The target, a RidA family protein from Alphaproteobacteria: MITRHRKARTLYGAVEHNGVLYLAGHAASDLNGGMKEQTRETCAKIEALLKELGSDKTKLLSARIYLSDMSRKEEMNEAWMEWLDEADLPSRATIGGADLGDPKRLIEIVVIAAKD

The starting design, a 93-residue minibinder: SKSYTAEVEENGEVQLGDIIVKVDLKNKKATMKRAGKEYILEPIKPSAYDDDGFPVFKSKEKVKDKDGKKYVVYLIIWKNDEGKTKLFLALFN

This is the structural model for those sequences.
């Protein structure tokens, strides 16, 4: 059974199937911050949605991280490791050179997490 | 980092351990109180490209705990599928 959560105009914030949550991409609202600050806010938004849906950040399976500028990857990594324990790290890919719409948007993250 | 989640009235308050969060969502206002000091949480204007729909507030100044450790604070608010107002408070050192 497929369950859809957090309806928006053109997507759902999360889709649930077989105990797995597929989240929409998330990005910071405060675009005046640098990569570290935008990563922190993005992770907070992801964690908020996971907890609402009965999951948490220890259950991340996969992350796709899109950066506007790959040279800022280590700033992102600093916030990422501040957020997660090493034992709970998901698989991950980082893609740079992404057009994220707003020129001040530095990062967008798409995660998949276990629920059960 | 540390985080809290709760249900809250659109014009109300909630206690989260040693933190009190007050919200007035109609007027886009939020504050938090910790260790005897009150802090303004400023609303963040969303980008035209934002699809997630999360109202976000950010601490105007770093928030101290009882030991003097300083945090940047984000408050994220949404309505869940049952129409209840939920919040998530995240503190970053």
């Amino acid at each position: 059974m497929i369950t859809r959560h957090r309806k928006a105009r053109t997507l759902y914030g999360a889709v649930e199937h077989n105990g797995v949550l597929y989240l929409a991409g998330h990005a910071a609202s405060d675009l005046n911050g640098g990569m570290k600050e935008q990563t922190r806010e993005t992770c907070a938004k992801i964690e908020a949605l996971l907890k609402e849906l009965g999951s948490d950040k220890t259950k991340l399976l996969s992350a796709r991280i899109y950066l506007s500028d790959m040279s800022r990857k280590e700033e992102m990594n600093e916030a990422w490791m501040e957020w997660l324990d090493e034992a709970d790290l998901p698989s991950r890919a980082t893609i740079g050179g992404a057009d994220l719409g707003d020129p001040k948007r530095l990062i967008e993250i798409v995660v998949i997490a276990a629920k059960d | 980092s540390k985080s809290y989640t709760a249900e809250v009235e659109e014009n109300g308050e909630v206690q989260l351990g040693d933190i009190i969060v007050k919200v007035d969502l109609k007027n886009k206002k939020a504050t938090m109180k910790r260790a005897g000091k009150e802090y303004i949480l400023e609303p963040i204007k969303p980008s035209a490209y934002d699809d997630d729909g999360f109202p976000v507030f950010k601490s105007k100044e770093k928030v101290k705990d009882k030991d003097g450790k300083k945090y940047v604070v984000y408050l994220i608010i949404w309505k869940n599928d049952e129409g209840k107002t939920k919040l998530f408070l995240a503190l970053f050192n």

The site centered on a target helix running through R40 to E52, where the small side chains of A44 and A48 lay among charged neighbors. The binder covered this helix with Y74, I76, W78, F88 and F92, from two of its strands, while its N80 and K86 made polar contacts with target E52. The binder stretch from I44 to K58 reached the target loops carrying R6, S29, D30, D102 and R105.

The structures and binding effects described here may be plausible, but all were computed and none measured.

## Round 1: T5F and D51E

With T5F and D51E, the binder was predicted to bind far better than the start. T5, in its first strand, had made no lasting contact, whereas phenylalanine lay against target K51 and E52. Binder loop position 51 only grazed target A8 and L11 with either acid. The ring was the likelier contributor, since even charged residues offer carbon chains to pack against, but neither change was tested alone. This design became the incumbent, the best so far and the base for further changes.

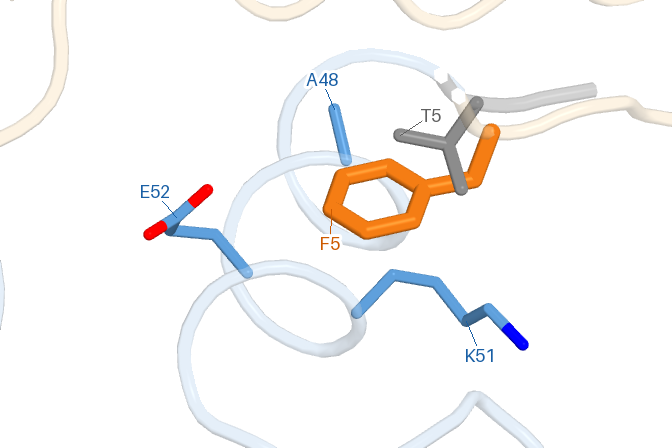
T5F beside target A48, K51 and E52, with the old side chain gray, the new one orange and target residues blue. Only one of the repeated predictions is pictured each time, with dashes for its possible hydrogen bonds; the description keeps to bonds found in a majority of the models.

## Round 2: S47Y, F88H and F92Y

The combination S47Y, F88H and F92Y was predicted to bind far worse and was dropped. In the incumbent, F88 covered target A44, E47 and A48, F92 rested on target R40 and E82, and loop residue S47 made only glancing contacts. The variant could not be placed reliably, so its contacts were unknown. More polar rings may have suited the helix poorly, or tyrosine may have crowded the loop.

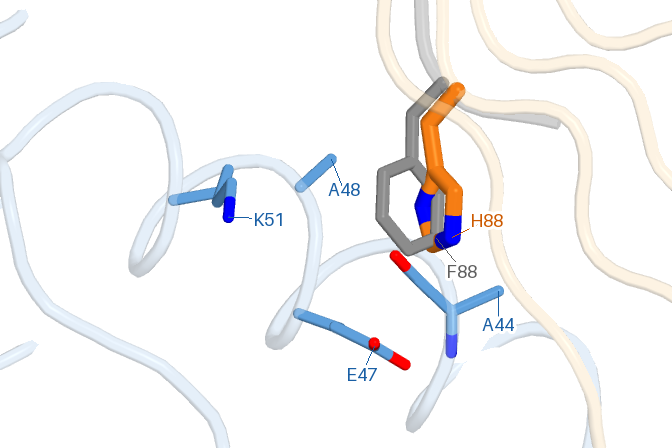
F88H with target A44, E47, A48 and K51.

## Round 3: K28N, A35G and K79E

K28N, A35G and K79E together improved predicted binding, and all were carried forward. None of the old residues had a steady contact, and among the new ones only E79 brushed the target, at R6. Elsewhere, binder F54 gained packing against target H26, while binder S3 lost its hydrogen bond to target E47. Removing lysines may have eased the approach to the target's arginines, but the contacts gave no clear explanation.

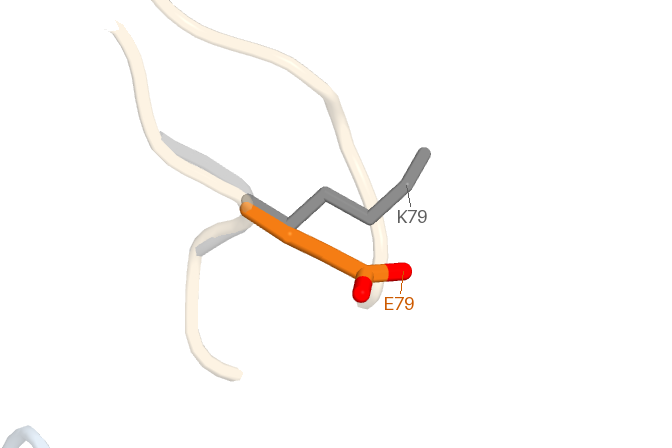
K79E, with no target residue near enough to draw.

## Round 4: F5K, V56T and K58R

Predicted binding was far worse after F5K, V56T and K58R, so the incumbent stayed. All three strand positions had been in contact: F5 with target K51 and E52, V56 with target S29, and K58 in a salt bridge with target D30. No dependable model of the new complex emerged. A lysine close to target K51 could have traded packing for repulsion, though the other changes may have contributed.

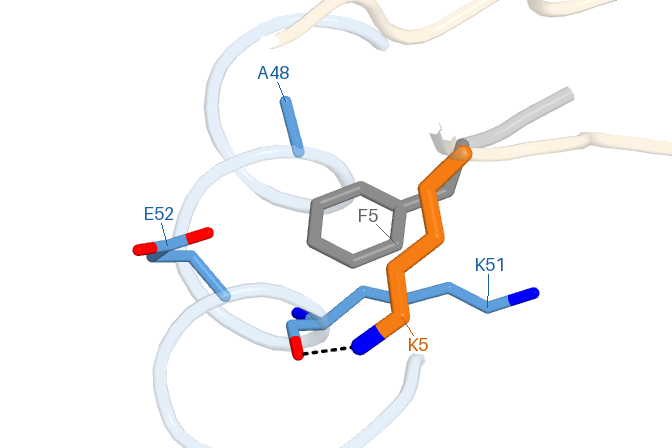
F5K with target A48, K51 and E52.

## Round 5: Y49A, D81T and F92Y

A variant carrying Y49A, D81T and F92Y was predicted to bind far worse and was set aside. Alanine gave up the packing of binder Y49 on target G101 and D102, making a backbone hydrogen bond to target R105 instead. Threonine lost the hydrogen bond from binder D81 to the backbone of target R6. Y92 still lay on target R40 and added a bond to its backbone, which suggested that the two loop changes were the costlier ones.

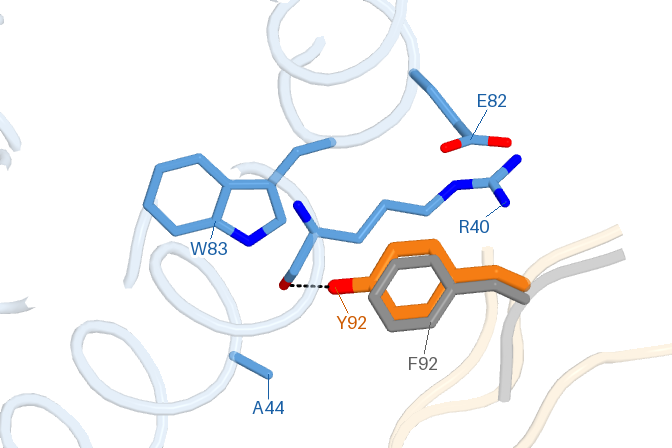
F92Y with target R40, A44, E82 and W83.

## Round 6: P55K

The single change P55K gave a design predicted to bind better, and it became the incumbent. Neither proline nor lysine made steady contact from this strand position. Nearby, binder D50 switched its salt bridge from target K45 to R105, and some packing on target H26 and R6 disappeared. Proline restricts the backbone and cannot donate a backbone hydrogen bond, so replacing it may have let the adjoining loop settle differently.

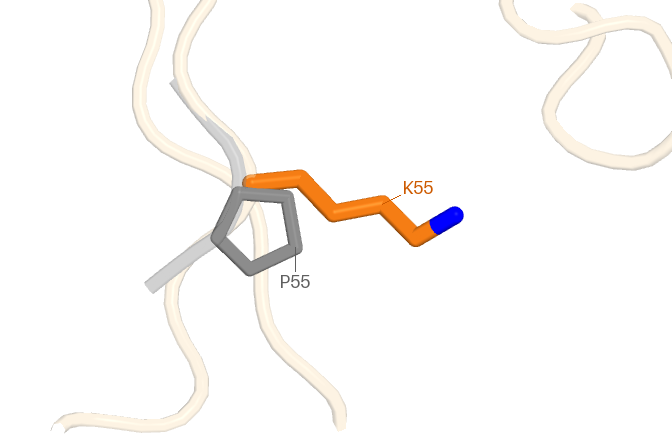
P55K, with no target residue within drawing range.

## Round 7: I44K

I44K left predicted binding about the same and was not adopted. The lysine lay against target S29 and D30, as isoleucine had, without forming a salt bridge to the aspartate. Its carbon chain apparently supplied what this binder loop position needed.

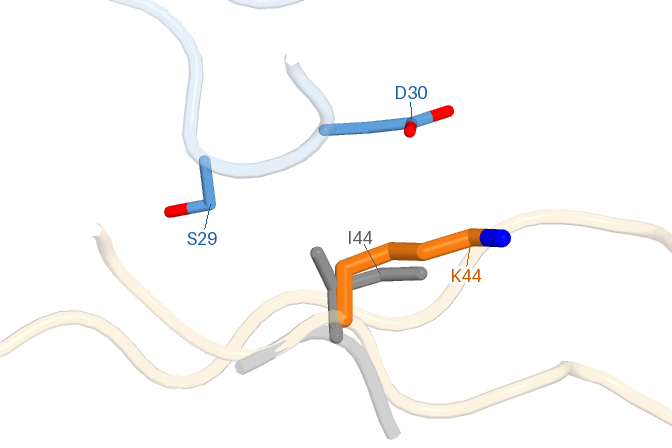
I44K with target S29 and D30.

## Round 8: N80Y, D81Q and F88W

Together, N80Y, D81Q and F88W made predicted binding far worse, and the incumbent held. Binder N80 had packed against and hydrogen-bonded to target E52, which tyrosine only skimmed. Q81 lost the bond to the backbone of target R6, and binder E79 lost its own bond to that residue. W88 remained on the target helix, at E47, A48 and K51. The missing hydrogen bonds seemed the likelier cause.

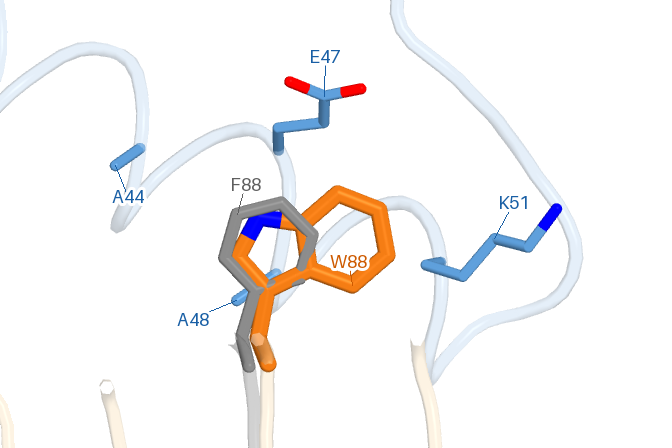
F88W with target A44, E47, A48 and K51.

## Round 9: E79Y, D81Y and K86D

With E79Y, D81Y and K86D, the design was predicted to bind far worse and was discarded. Both tyrosines lost their predecessors' hydrogen bonds to target R6, although Y81 made a backbone bond to target E52. K86D replaced a salt bridge to that glutamate with a nearby negative charge, and binder N80 lost its bond there too. Repulsion and lost anchoring plausibly added up.

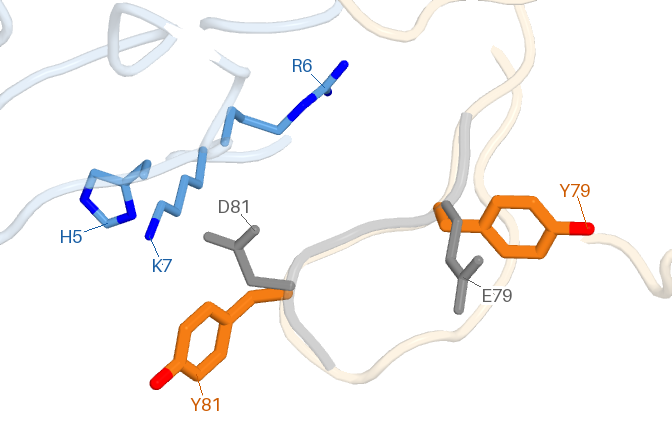
D81Y and E79Y with target H5, R6 and K7.

## Round 10: K58R and F92A

The pair K58R and F92A was predicted to bind worse, so neither was kept. Arginine preserved the salt bridge with target D30, but alanine hardly reached target R40, where the phenylalanine ring had rested. Binder Y49 and D50 also lost their hold on target G101, D102 and R105. Removing the ring was the more obvious suspect, as an arginine offers a broad surface that a methyl group cannot cover.

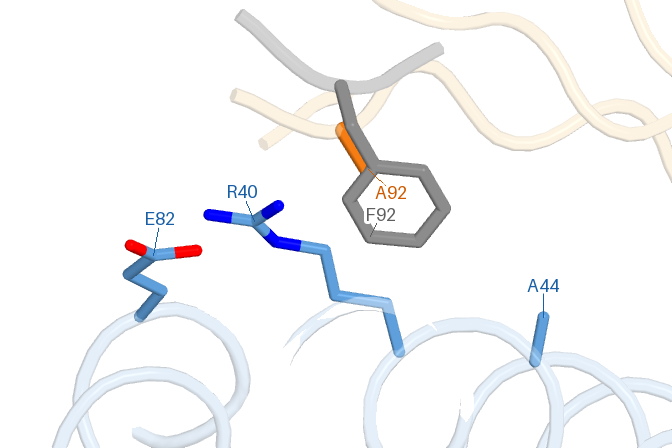
F92A with target R40, A44 and E82.

## Round 11: D81P and F92L

D81P with F92L worsened predicted binding, leaving the incumbent in place. Leucine maintained the packing against target R40. Proline, with no polar side chain, lost the bond to the backbone of target R6, and binder neighbors E79 and N80 lost their bonds to target R6 and E52. This pointed to a disturbed loop, without ruling out a cost from leucine.

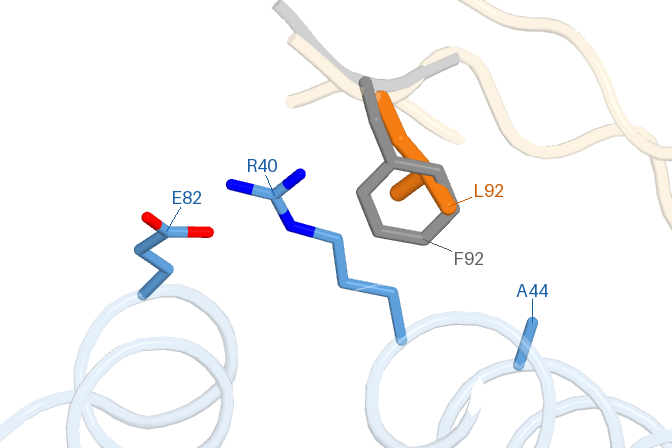
F92L with target R40, A44 and E82.

## Round 12: S1Y and F88I

After S1Y and F88I, the design was predicted to bind about as well as the incumbent, which was retained. Binder S1 had only grazed target E82, whereas tyrosine packed against target E47, K57 and W83 and hydrogen-bonded to E47. I88 held target E47 and A48 but no longer covered A44. A gain and a loss may have cancelled, or neither may have mattered much.

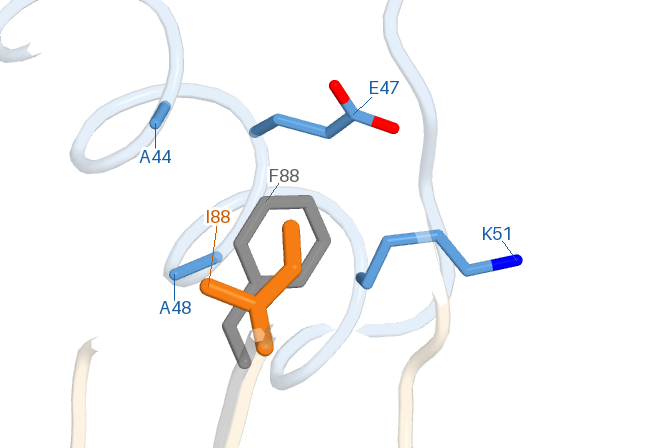
F88I with target A44, E47, A48 and K51.

## Round 13: F88D, F92D and N93Q

F88D, F92D and N93Q produced far worse predicted binding and were rejected. D88 formed a salt bridge with target K51 and still met A48, but gave up A44 and E47. D92 lost target R40, while the binder's last residue stayed marginal. Carboxylates are costly to remove from water, and the new ion pair probably could not repay the lost aromatic packing.

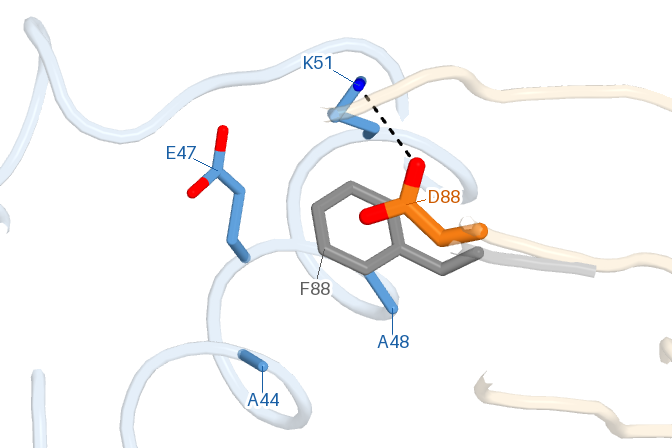
F88D with target A44, E47, A48 and K51.

## Round 14: E51V and F54G

The design with E51V and F54G was predicted to bind worse and went no further. Valine exchanged a hydrogen bond to target T10 for packing on target A24, and glycine lost the contact of binder F54 with target K45. Between them, binder D52 lost its backbone bond to target R6 and its packing on K45. Glycine may have loosened the whole loop, though its effect was not isolated.

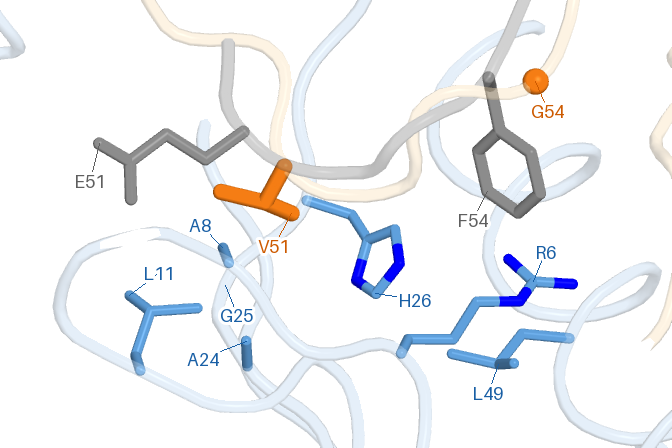
E51V and F54G with target R6, A8, L11, A24, G25, H26 and L49.

## Round 15: F5Y, E51Q and F54D

Predicted binding fell with F5Y, E51Q and F54D, and the incumbent remained. Y5 kept the packing on target K51 and E52. Q51 lost the hydrogen bond to target T10, and D54 swapped packing on target K45 for a salt bridge with R6. Binder E79 and K86 also lost their links to target R6 and E52. The loop changes appeared to cost more than the new bridge returned.

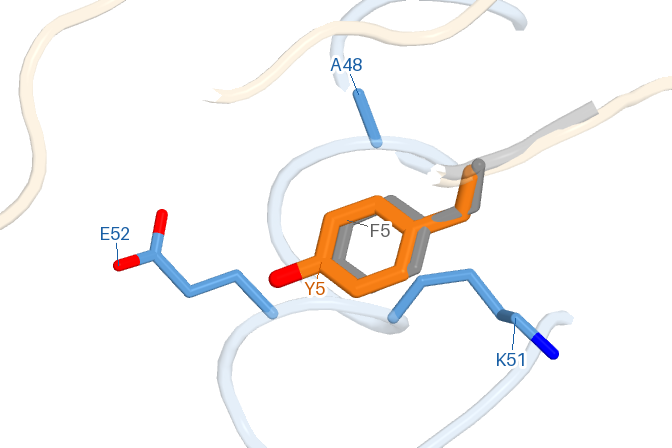
F5Y with target A48, K51 and E52.

## Round 16: F5Y and G35A

F5Y and the reversion G35A made no appreciable difference to predicted binding, and neither was adopted. Tyrosine packed as phenylalanine had and added a hydrogen bond to target E52, while binder position 35 still had no steady contact. This suggested that the loop changes had caused the loss in round 15, and that A35G had mattered little in round 3.

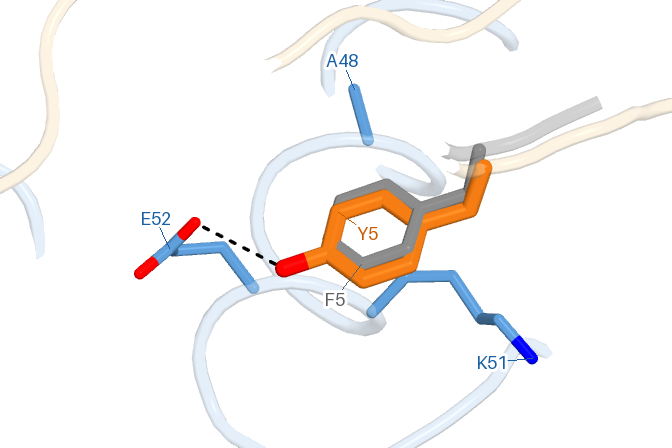
F5Y beside target A48, K51 and E52.

## Round 17: F88W

On its own, F88W left predicted binding essentially unchanged, and the incumbent stood. The larger ring kept target E47 and A48 while exchanging A44 for K51. Since tryptophan was tolerated alone, the large loss in round 8 probably came from N80Y, D81Q or their combination with it.

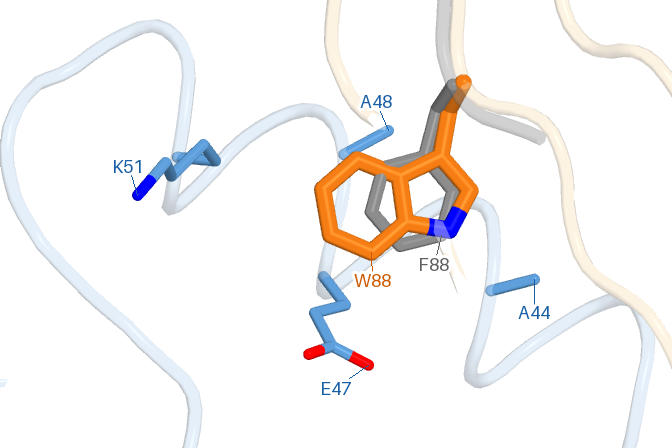
F88W beside target A44, E47, A48 and K51.

## What the predictions favored

The best design came from round 6 and carried T5F, K28N, A35G, D51E, P55K and K79E. Its interface was modelled with confidence, and it was predicted to bind far better than the start.

Its sequence: SKSYFAEVEENGEVQLGDIIVKVDLKNNKATMKRGGKEYILEPIKPSAYDEDGFKVFKSKEKVKDKDGKKYVVYLIIWENDEGKTKLFLALFN

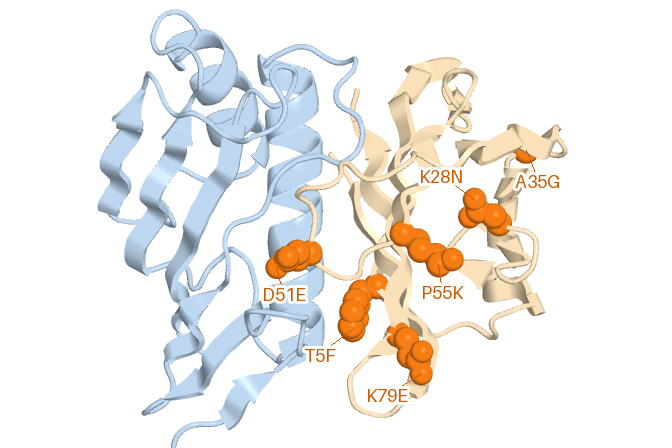
The whole final complex, with the target pale blue, the binder pale orange and side chains that differ from the start as orange spheres.

Along the target helix, the predictions favored large, mostly nonpolar binder side chains: phenylalanine or tyrosine at 5 against target K51 and E52, phenylalanine, tryptophan or possibly isoleucine at 88 over target A48, and phenylalanine at 92 on target R40. Binder Y74, I76 and W78 completed this surface but were never varied.

Around it, they favored binder N80 and K86 facing target E52, binder E79 and D81 bonding to target R6, and a positive side chain at 58 for target D30. The long binder loop did best with rings at 49 and 54, its acids at 50 to 52 intact, and lysine in place of proline just after it at 55.

The predictions argued against charged replacements for the packing rings, an acid facing target E52, and trimming binder Y49, F54 or F92. Every variant that replaced binder D81 or F92 was predicted to bind worse, although each of these warnings came from changes made in groups.